User: The target is a fibronectin type III domain-containing protein from Microbacteriaceae: MGLTAETGGGSGEVLLRWTQNPEPDVVSYIVLRATTPGGSLTQIGTVSRLEVTQFQYVPFVDSQATVAYYRVRAVDSAGQEGPKSTEVCGAAPGFSC

The starting antibody Fv is: VH: EVQLVQSGAEVKKPGESLKISCKGSGYSFTYYPISWVRQMPGKGLEWMGFIYPDDSNTNYAPSFQGQVTISADKSISTAYLQWSSLKASDTAMYYCARIYYGRSGIAMDSWGQGTLVTVSS VL: DIQMTQSPSSLSASVGDRVTITCRASQSILKFLAWYQQKPGKAPKLLIYAASSLQSGVPSRFSGSGSGTDFTLTISSLQPEDFATYYCQQILSSPLTFGQGTKVEIK

Co-folded model of the target and the binder:
């Protein structure tokens, strides 16, 4: 929900951010990536729920990107996974979506 | 390469104020939280809190809430740890560390060299 | 707050020994557990993230295991440069608590 992607400062970097879920039992997030629009998703990492920022977002860095297509899912304290977010395109330095 | 360079050692008297710094380079400074960690002489590591430099949102361990101020100036890629009135019990080594969250999981993957603070009468 | 308890607090070992250090969380932290090594006068160094993944540049004799509440750091064959203090840390939720440390000393 509210997933965005920015070009990072380092080679291969795409910086992701999304709105933290309001549910108190969400403890972490799974980050998914495809190489083509609507393509097959691979899990590329997990992120714990840190204390909320002023905008209640959760950051994540993909350091192995050129152009990629991302989704995230929330995980609750019982390990149950929520629905995938909408797809967002991100591009590393030197590339464009 | 990622570097965190801290300000030099400090010798202070009780009641004095102090602000120590941690300058990051070699990465997108504002994207990663910076933690501060205290290590009292001969003791273990104590997590004090972190700041997101982008929006200056801070989070403190309960025992440090109201005892110190964590801040950042993102225009110069620097985080700070600050006391308004030092106590002898503040004598310790203070580290800053970046919290990395990405393909390599979440951890404090890069640490400053430490700033020794000595508070004595 | 999630408390992290390491065992033992210290140990003595010889070069070549297998060393095992445990860390217990007061509630489940899934796999959000890191291990650090600290030598005297130096900053801590990340060894293991996500409970079992080896940080780049760390020798393969170091390994981590566990999930939930019980975690282990193992050094398969202790080397002279491994005499240090080791800390676990949970990074699931604030406060991001460390264990009290385990000092590994030469026998």
């Amino acid at each position: 929900m509210g997933l965005t992607a920015e070009t990072g400062g380092g080679s291969g970097e795409v910086l992701l951010r999304w709105t933290q879920n309001p549910e108190p039992d969400v403890v972490s997030y799974i980050v998914l990536r495809a190489t083509t629009p609507g393509g097959s998703l691979t899990q590329i990492g997990t992120v714990s729920r840190l204390e909320v920022t002023q905008f209640q977002y959760v950051p994540f860095v993909d350091s192995q990107a050129t152009v990629a297509y991302y989704r995230v899912r929330a995980v609750d304290s019982a390990g149950q996974e929520g629905p995938k977010s909408t797809e967002v395109c991100g591009a590393a330095p030197g590339f464009s979506c | 390469e990622v570097q965190l360079v801290q300000s030099g050692a400090e010798v202070k008297k009780p009641g004095e104020s102090l602000k120590i710094s941690c300058k990051g380079s070699g990465y997108s400074f504002t994207y990663y939280p910076i933690s501060w960690v205290r290590q009292m002489p001969g003791k273990g590591l104590e997590w004090m809190g972190f700041i997101y430099p982008d929006d200056s949102n801070t989070n403190y361990a309960p025992s440090f809430q109201g005892q110190v101020t964590i801040s950042a100036d993102k225009s110069i890629s620097t985080a700070y740890l600050q006391w308004s009135s030092l106590k002898a019990s503040d004598t310790a080594m203070y580290y800053c560390a970046r919290i990395y969250y990405g393909r390599s999981g979440i951890a404090m993957d890069s640490w400053g060299q430490g700033t020794l603070v000595t508070v004595s009468s | 707050d999630i408390q992290m308890t390491q065992s033992p607090s210290s140990l003595s070992a010889s070069v070549g020994d297998r060393v095992t250090i445990t860390c217990r969380a007061s509630q489940s932290i899934l796999k959000f557990l890191a291990w650090y090594q600290q030598k005297p006068g130096k900053a801590p160094k990340l060894l293991i993230y996500a409970a079992s993944s080896l940080q780049s540049g760390v020798p393969s004799r170091f390994s981590g295991s566990g999930s939930g509440t019980d975690f282990t750091l193992t050094i398969s064959s202790l080397q002279p440069e491994d005499f240090a203090t080791y800390y676990c840390q949970q990074i699931l939720s604030s406060p991001l608590t460390f264990g009290q440390g385990t000092k590994v000393e030469i026998k």

Where is the site?

Advisor: It spans strands and loops, including target Val47 to Glu51 and Pro59 to Gln64. Numbering runs sequentially along each chain, without an antibody scheme. All structures and binding changes here come from a model's predictions, not from measurements.

User: What does heavy-chain Ile106→Ser do?

Advisor: Predicted affinity decreases. This CDR-H3 isoleucine rests against target Val47 and Ser48, and the variant cannot be placed reliably. Small, polar serine probably gives up useful hydrophobic packing.

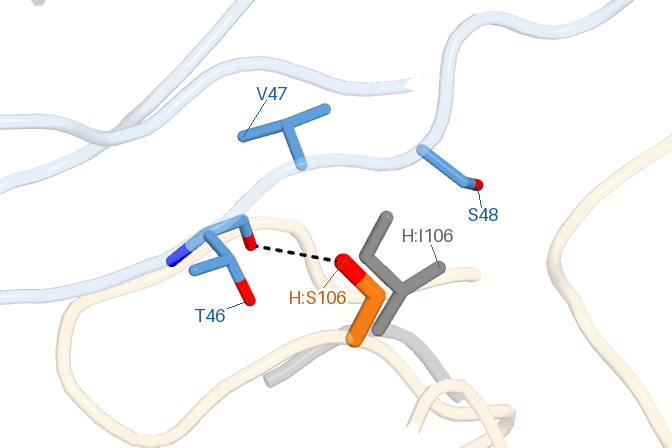
Heavy-chain Ile106→Ser near target Val47 and Ser48, with the old side chain gray, the new orange and the target blue. These views use one predicted model apiece and draw its polar contacts as dashes; the description keeps to bonds found in a majority of the models.

User: And light-chain Ser94→Thr?

Advisor: Predicted affinity increases, making this the current lead. In CDR-L3, serine lies against target Glu51, whereas threonine, with its extra methyl, only grazes it. That contact doesn't explain the gain.

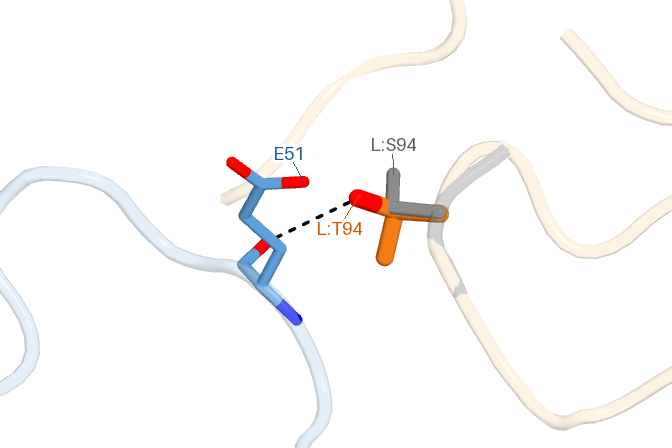
Light-chain Ser94→Thr beside target Glu51.

User: What about heavy-chain Asp54→Ile + Gly102→Ser?

Advisor: The pair is predicted to bind far worse. In CDR-H2, Asp54 forms a salt bridge with target Arg17 and a hydrogen bond with Tyr57, neither possible for isoleucine. Heavy-chain Gly102 skims target Val47, Phe60 and Val61. No dependable pose emerges, and either substitution could be responsible.

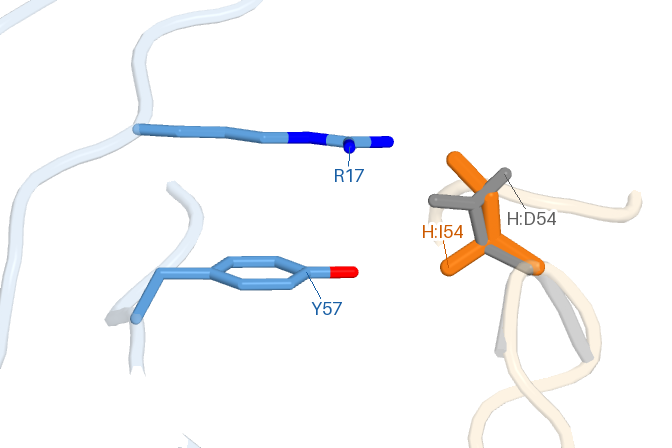
Heavy-chain Asp54→Ile, overlaid on the earlier pose, near target Arg17 and Tyr57.

User: Heavy-chain Asn57→Arg + Tyr101→Trp?

Advisor: Predicted affinity is about unchanged, so neither is kept. Position 57 exchanges target Gln54 for Phe55. The larger ring at 101 trades target Phe60 for Val47 and Leu50, retaining Pro59 and the backbone hydrogen bond to Val61.

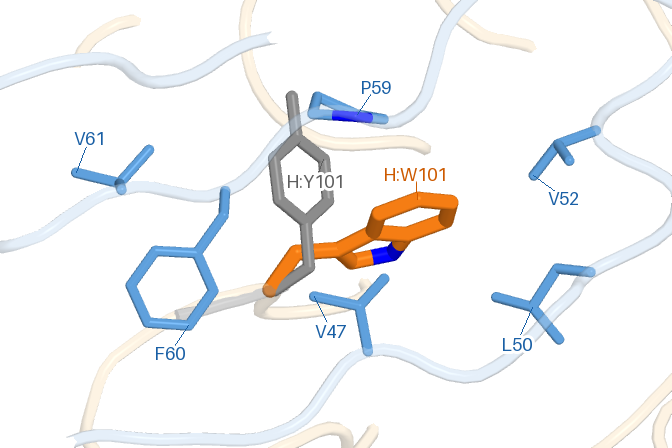
Heavy-chain Tyr101→Trp among target Val47, Leu50, Pro59 and Phe60.

User: Heavy-chain Arg103→Ser + light-chain Ser93→Ile?

Advisor: Predicted binding stays roughly level, and the current lead stands. Arg103 contacts target Ile44 and Gln64 and pairs with Asp62, but sits near positively charged Arg33. Serine instead meets target Phe60 and the Val61 backbone, while the new isoleucine brushes Leu50. Lost attraction may be offset by relieved repulsion and new contacts.

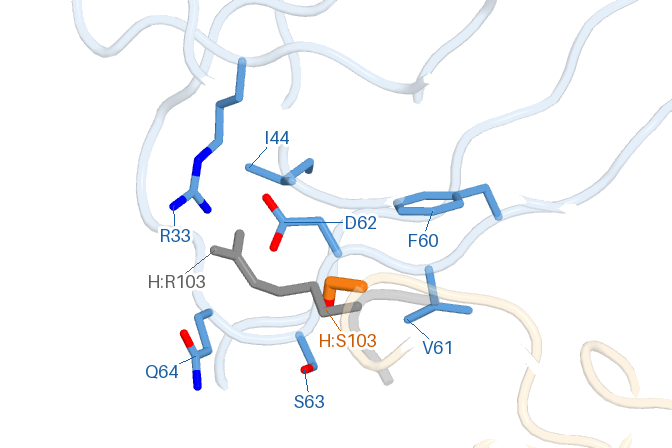
Heavy-chain Arg103→Ser near target Arg33, Phe60 and Asp62.

User: How does heavy-chain Tyr32→Asn + Tyr52→Phe fare?

Advisor: It is predicted to bind worse. The step removes the ring lying on target Val61 and a hydroxyl from a residue bordering target Arg17, Tyr57 and Pro59. The resulting pose is uncertain, and the effects cannot be separated.

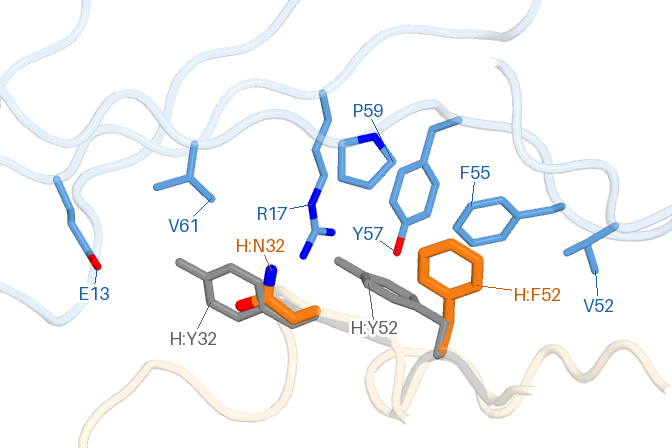
Heavy-chain Tyr32→Asn + Tyr52→Phe, overlaid on the earlier pose, near target Tyr57 and Val61.

User: And heavy-chain Tyr32→Arg alone?

Advisor: Predicted affinity decreases sharply, with no reliable placement. Hydrophobic target Val61 probably suits this CDR-H1 aromatic ring better than a flexible, charged side chain.

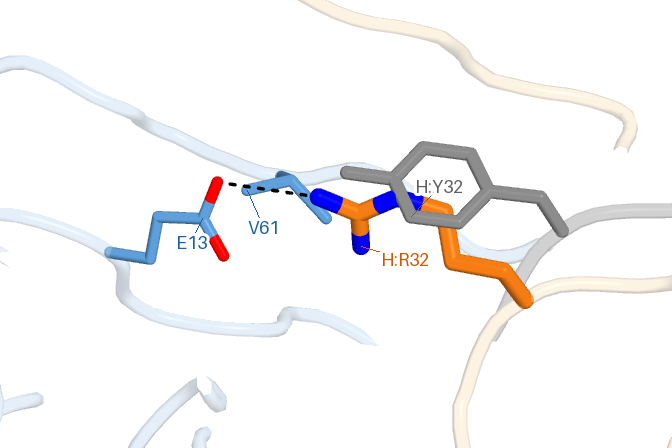
Heavy-chain Tyr32→Arg near target Glu13 and Val61.

User: Heavy-chain Phe50→Asn + Asp54→Glu?

Advisor: This variant is predicted to bind much worse. Asparagine removes the ring covering target Leu50 and Val52, while glutamate lengthens the acid that paired with target Arg17. Lost hydrophobic packing is plausible, but there is no trustworthy pose to show it.

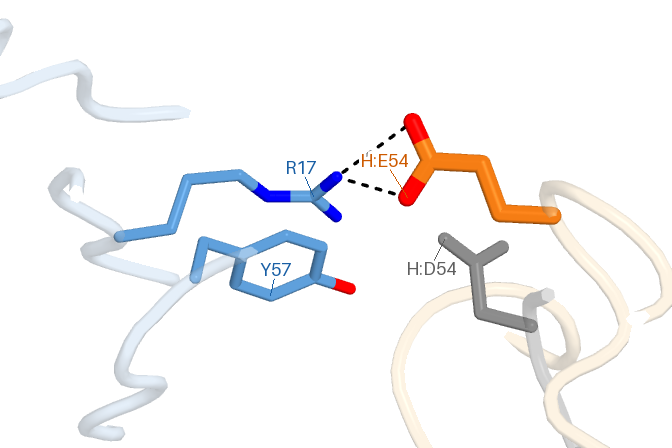
Heavy-chain Asp54→Glu near target Arg17 and Tyr57.

User: Heavy-chain Asp54→Tyr + Tyr101→Ala?

Advisor: Predicted affinity increases greatly, and both join light-chain Thr94 in the current lead. Tyr54 gives up the bonds to target Arg17 and Tyr57 and finds no stable partner. Ala101 touches target Val47 instead of Pro59 and Phe60, keeping the backbone bond to Val61. Heavy-chain Pro33, Phe50 and Asp55 gain contacts with target Val58, Glu51 and Tyr57, respectively. A smaller residue at 101 may let the loops settle closer, though neither substitution can be credited alone.

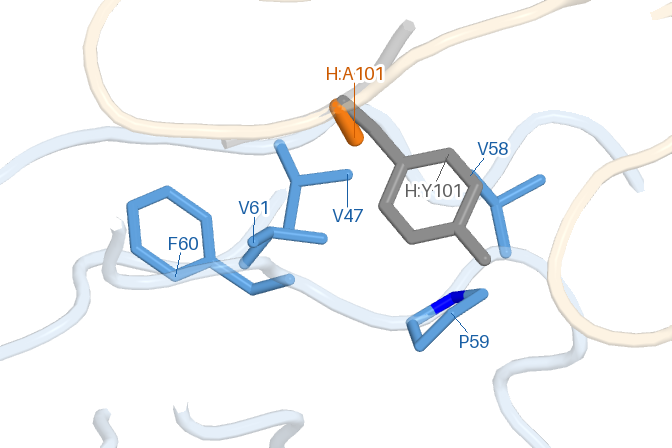
Heavy-chain Tyr101→Ala among target Val47, Pro59, Phe60 and Val61.

User: What about heavy-chain Asp55→Glu + Ala101→Arg?

Advisor: Against the current lead, predicted affinity decreases steeply. Glu55 still touches target Tyr57 but loses the hydrogen bond. Arg101 bonds to the target Val58 backbone and lets go of Val61, while heavy-chain Phe50 and Asn59 lose target Glu51. The longer side chains may disturb the fit.

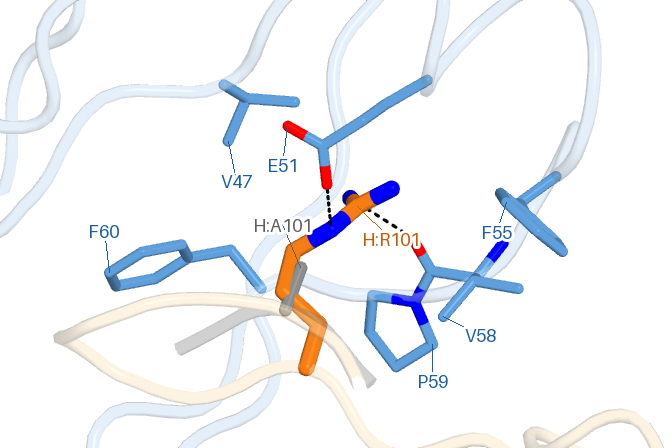
Heavy-chain Ala101→Arg near target Val47, Val58 and Phe60.

User: Heavy-chain Tyr52→Trp + light-chain Leu30→Thr?

Advisor: The pair is predicted to bind far worse, in a different pose. Tyr52 hydrogen-bonds to target Glu51 and lies against Tyr57 and Val58. Tryptophan, bulkier and lacking the hydroxyl, meets target Phe55 and Tyr57 without that bond. Light-chain position 30 also loses its faint contacts.

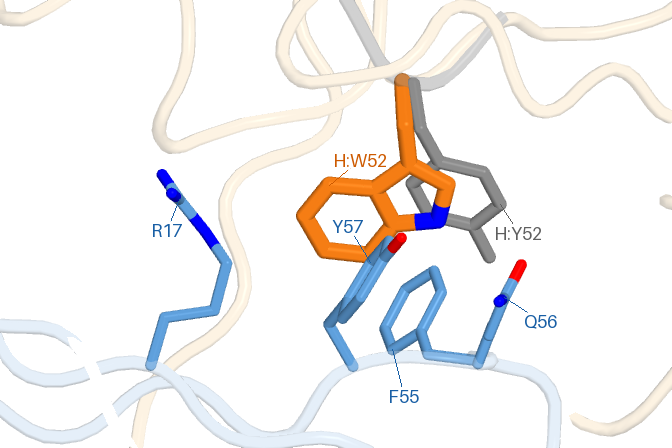
Heavy-chain Tyr52→Trp near target Phe55 and Tyr57, with the old binder overlaid on the new pose.

User: Heavy-chain Ala101→Arg + light-chain Phe32→Trp?

Advisor: Predicted affinity decreases greatly. Tryptophan keeps phenylalanine's partners, target Ser28 and Thr46 to Ser48, and arginine adds bonds to the target backbone. However, heavy-chain Asp55 loses target Tyr57, and light-chain Leu92 loses its backbone bond to target Leu50. Added bulk may cost contacts elsewhere.

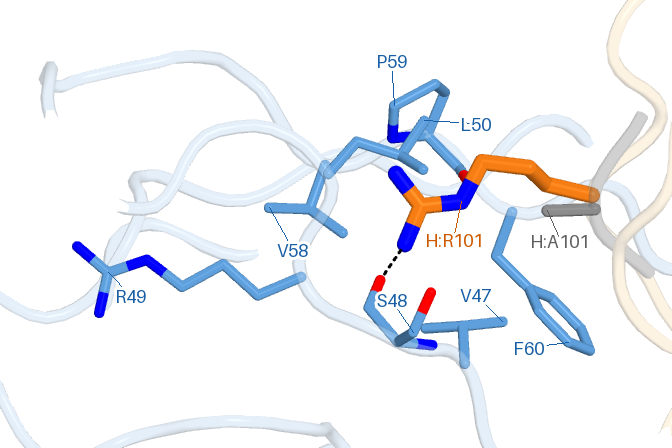
Heavy-chain Ala101→Arg near target Val47, Ser48 and Pro59.

User: Heavy-chain Tyr52→Leu + light-chain Leu92→Tyr?

Advisor: Much worse binding is predicted. Leu52 cannot replace the hydrogen bond to target Glu51 and scarcely reaches Tyr57. Tyr92 stays against target Val27 but loses the backbone bond to Leu50. Either loss could matter.

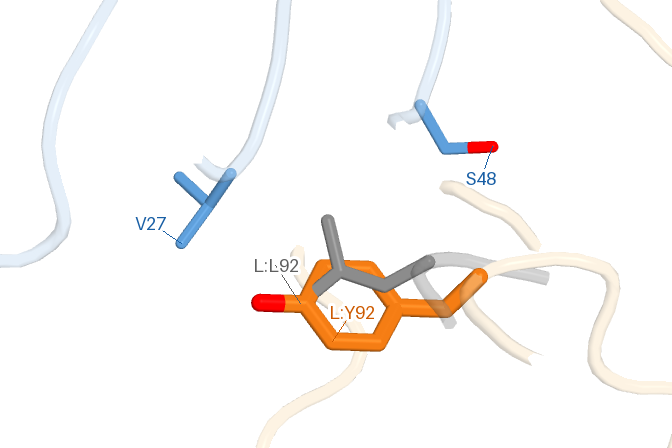
Light-chain Leu92→Tyr near target Val27 and Ser48.

User: What does heavy-chain Phe50→Tyr do?

Advisor: Predicted affinity decreases. Tyrosine gains a hydrogen bond to the target Glu51 backbone but leaves Leu50, and heavy-chain Tyr31 and Asp55 lose their bonds to target Glu6 and Tyr57. Accommodating the hydroxyl apparently costs more than it returns.

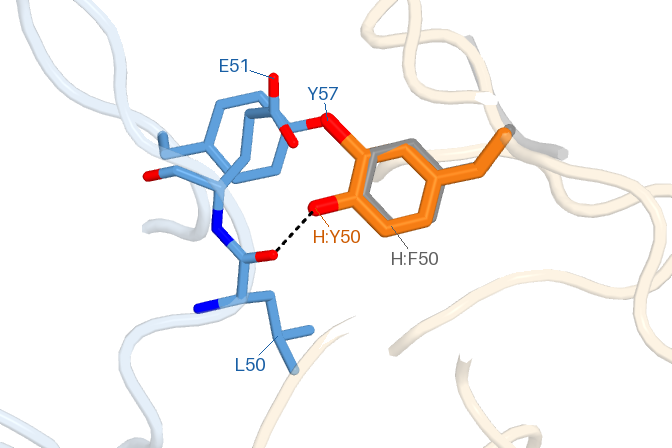
Heavy-chain Phe50→Tyr near target Leu50, Glu51 and Tyr57.

User: Heavy-chain Ile106→Val + light-chain Leu30→Val?

Advisor: This step brings a large decrease in predicted affinity. Position 106 shifts from target Leu50 to Val47, and position 30 stops brushing target Val27, Ser28 and Ser77. Both remain hydrophobic, suggesting that reach matters too.

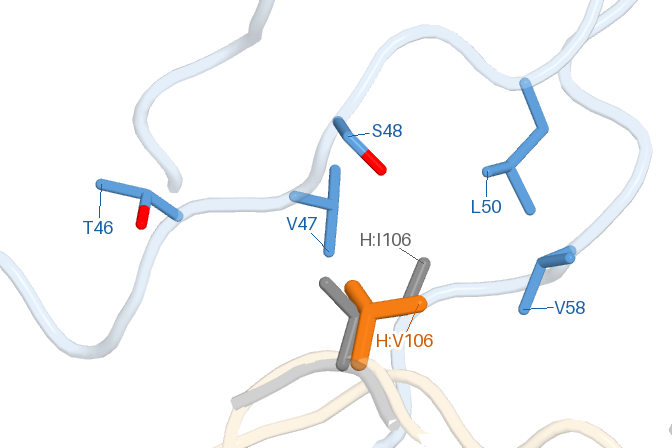
Heavy-chain Ile106→Val near target Val47 and Leu50.

User: Heavy-chain Gly102→Pro + light-chain Phe32→Tyr?

Advisor: It is predicted to bind far worse, and its placement is unclear. Proline may constrain CDR-H3 beside target Phe60 and Val61, or tyrosine's hydroxyl may disrupt packing against target Ser28 and Thr46 to Ser48.

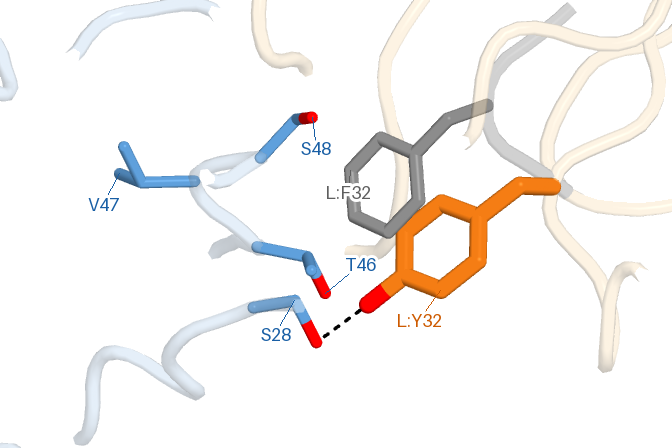
Light-chain Phe32→Tyr near target Ser28, Thr46, Val47 and Ser48.

User: Heavy-chain Tyr31→Phe + light-chain Leu92→Asn?

Advisor: Predicted affinity decreases sharply. Phe31 keeps target Leu15 but, lacking the hydroxyl, loses the bond to Glu6. Polar Asn92 only grazes target Val27 and drops the backbone bond to Leu50. Both may contribute.

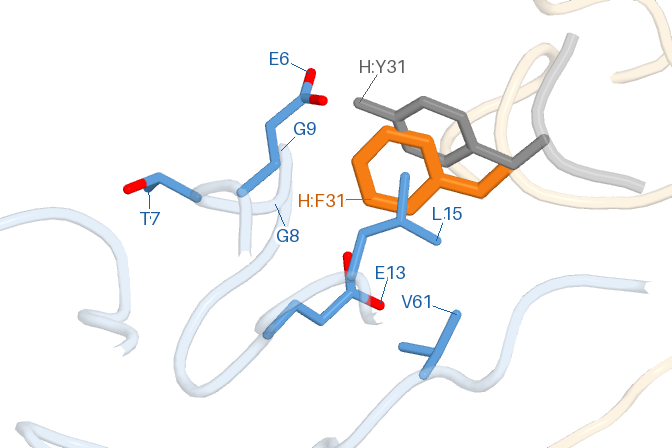
Heavy-chain Tyr31→Phe near target Glu6, Leu15 and Val61.

User: Which design comes out best, and what does this target want?

Advisor: The best carries heavy-chain Asp54→Tyr + Tyr101→Ala + light-chain Ser94→Thr: VH: EVQLVQSGAEVKKPGESLKISCKGSGYSFTYYPISWVRQMPGKGLEWMGFIYPYDSNTNYAPSFQGQVTISADKSISTAYLQWSSLKASDTAMYYCARIYAGRSGIAMDSWGQGTLVTVSS VL: DIQMTQSPSSLSASVGDRVTITCRASQSILKFLAWYQQKPGKAPKLLIYAASSLQSGVPSRFSGSGSGTDFTLTISSLQPEDFATYYCQQILSTPLTFGQGTKVEIK

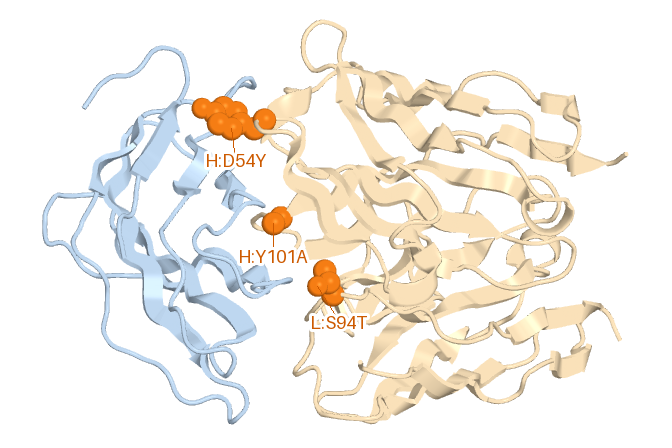
The final complex, with the target pale blue, the binder pale orange and substituted side chains as orange spheres.

It is predicted to bind far better than the start, with moderate confidence in its interface.

On the heavy chain, the predictions favor Tyr32 against target Val61, and hydrophobic Phe50 and Ile106 against target Leu50. Paired substitutions suggest keeping heavy-chain Tyr31, Tyr52 and Asp55 for hydrogen bonds to target Glu6, Glu51 and Tyr57, respectively. Small heavy-chain Ala101 together with Tyr54 is favored, even without the salt bridge to target Arg17.

On the light chain, they favor Thr94 and, less directly, Leu92, both bonding to the target Leu50 backbone in this design, plus Phe32 against target Thr46 to Ser48.

They argue against arginine at heavy-chain 32 and added polarity at heavy-chain 50 or 106. On paired evidence only, they also discourage arginine at heavy-chain 101 and replacing heavy-chain Gly102.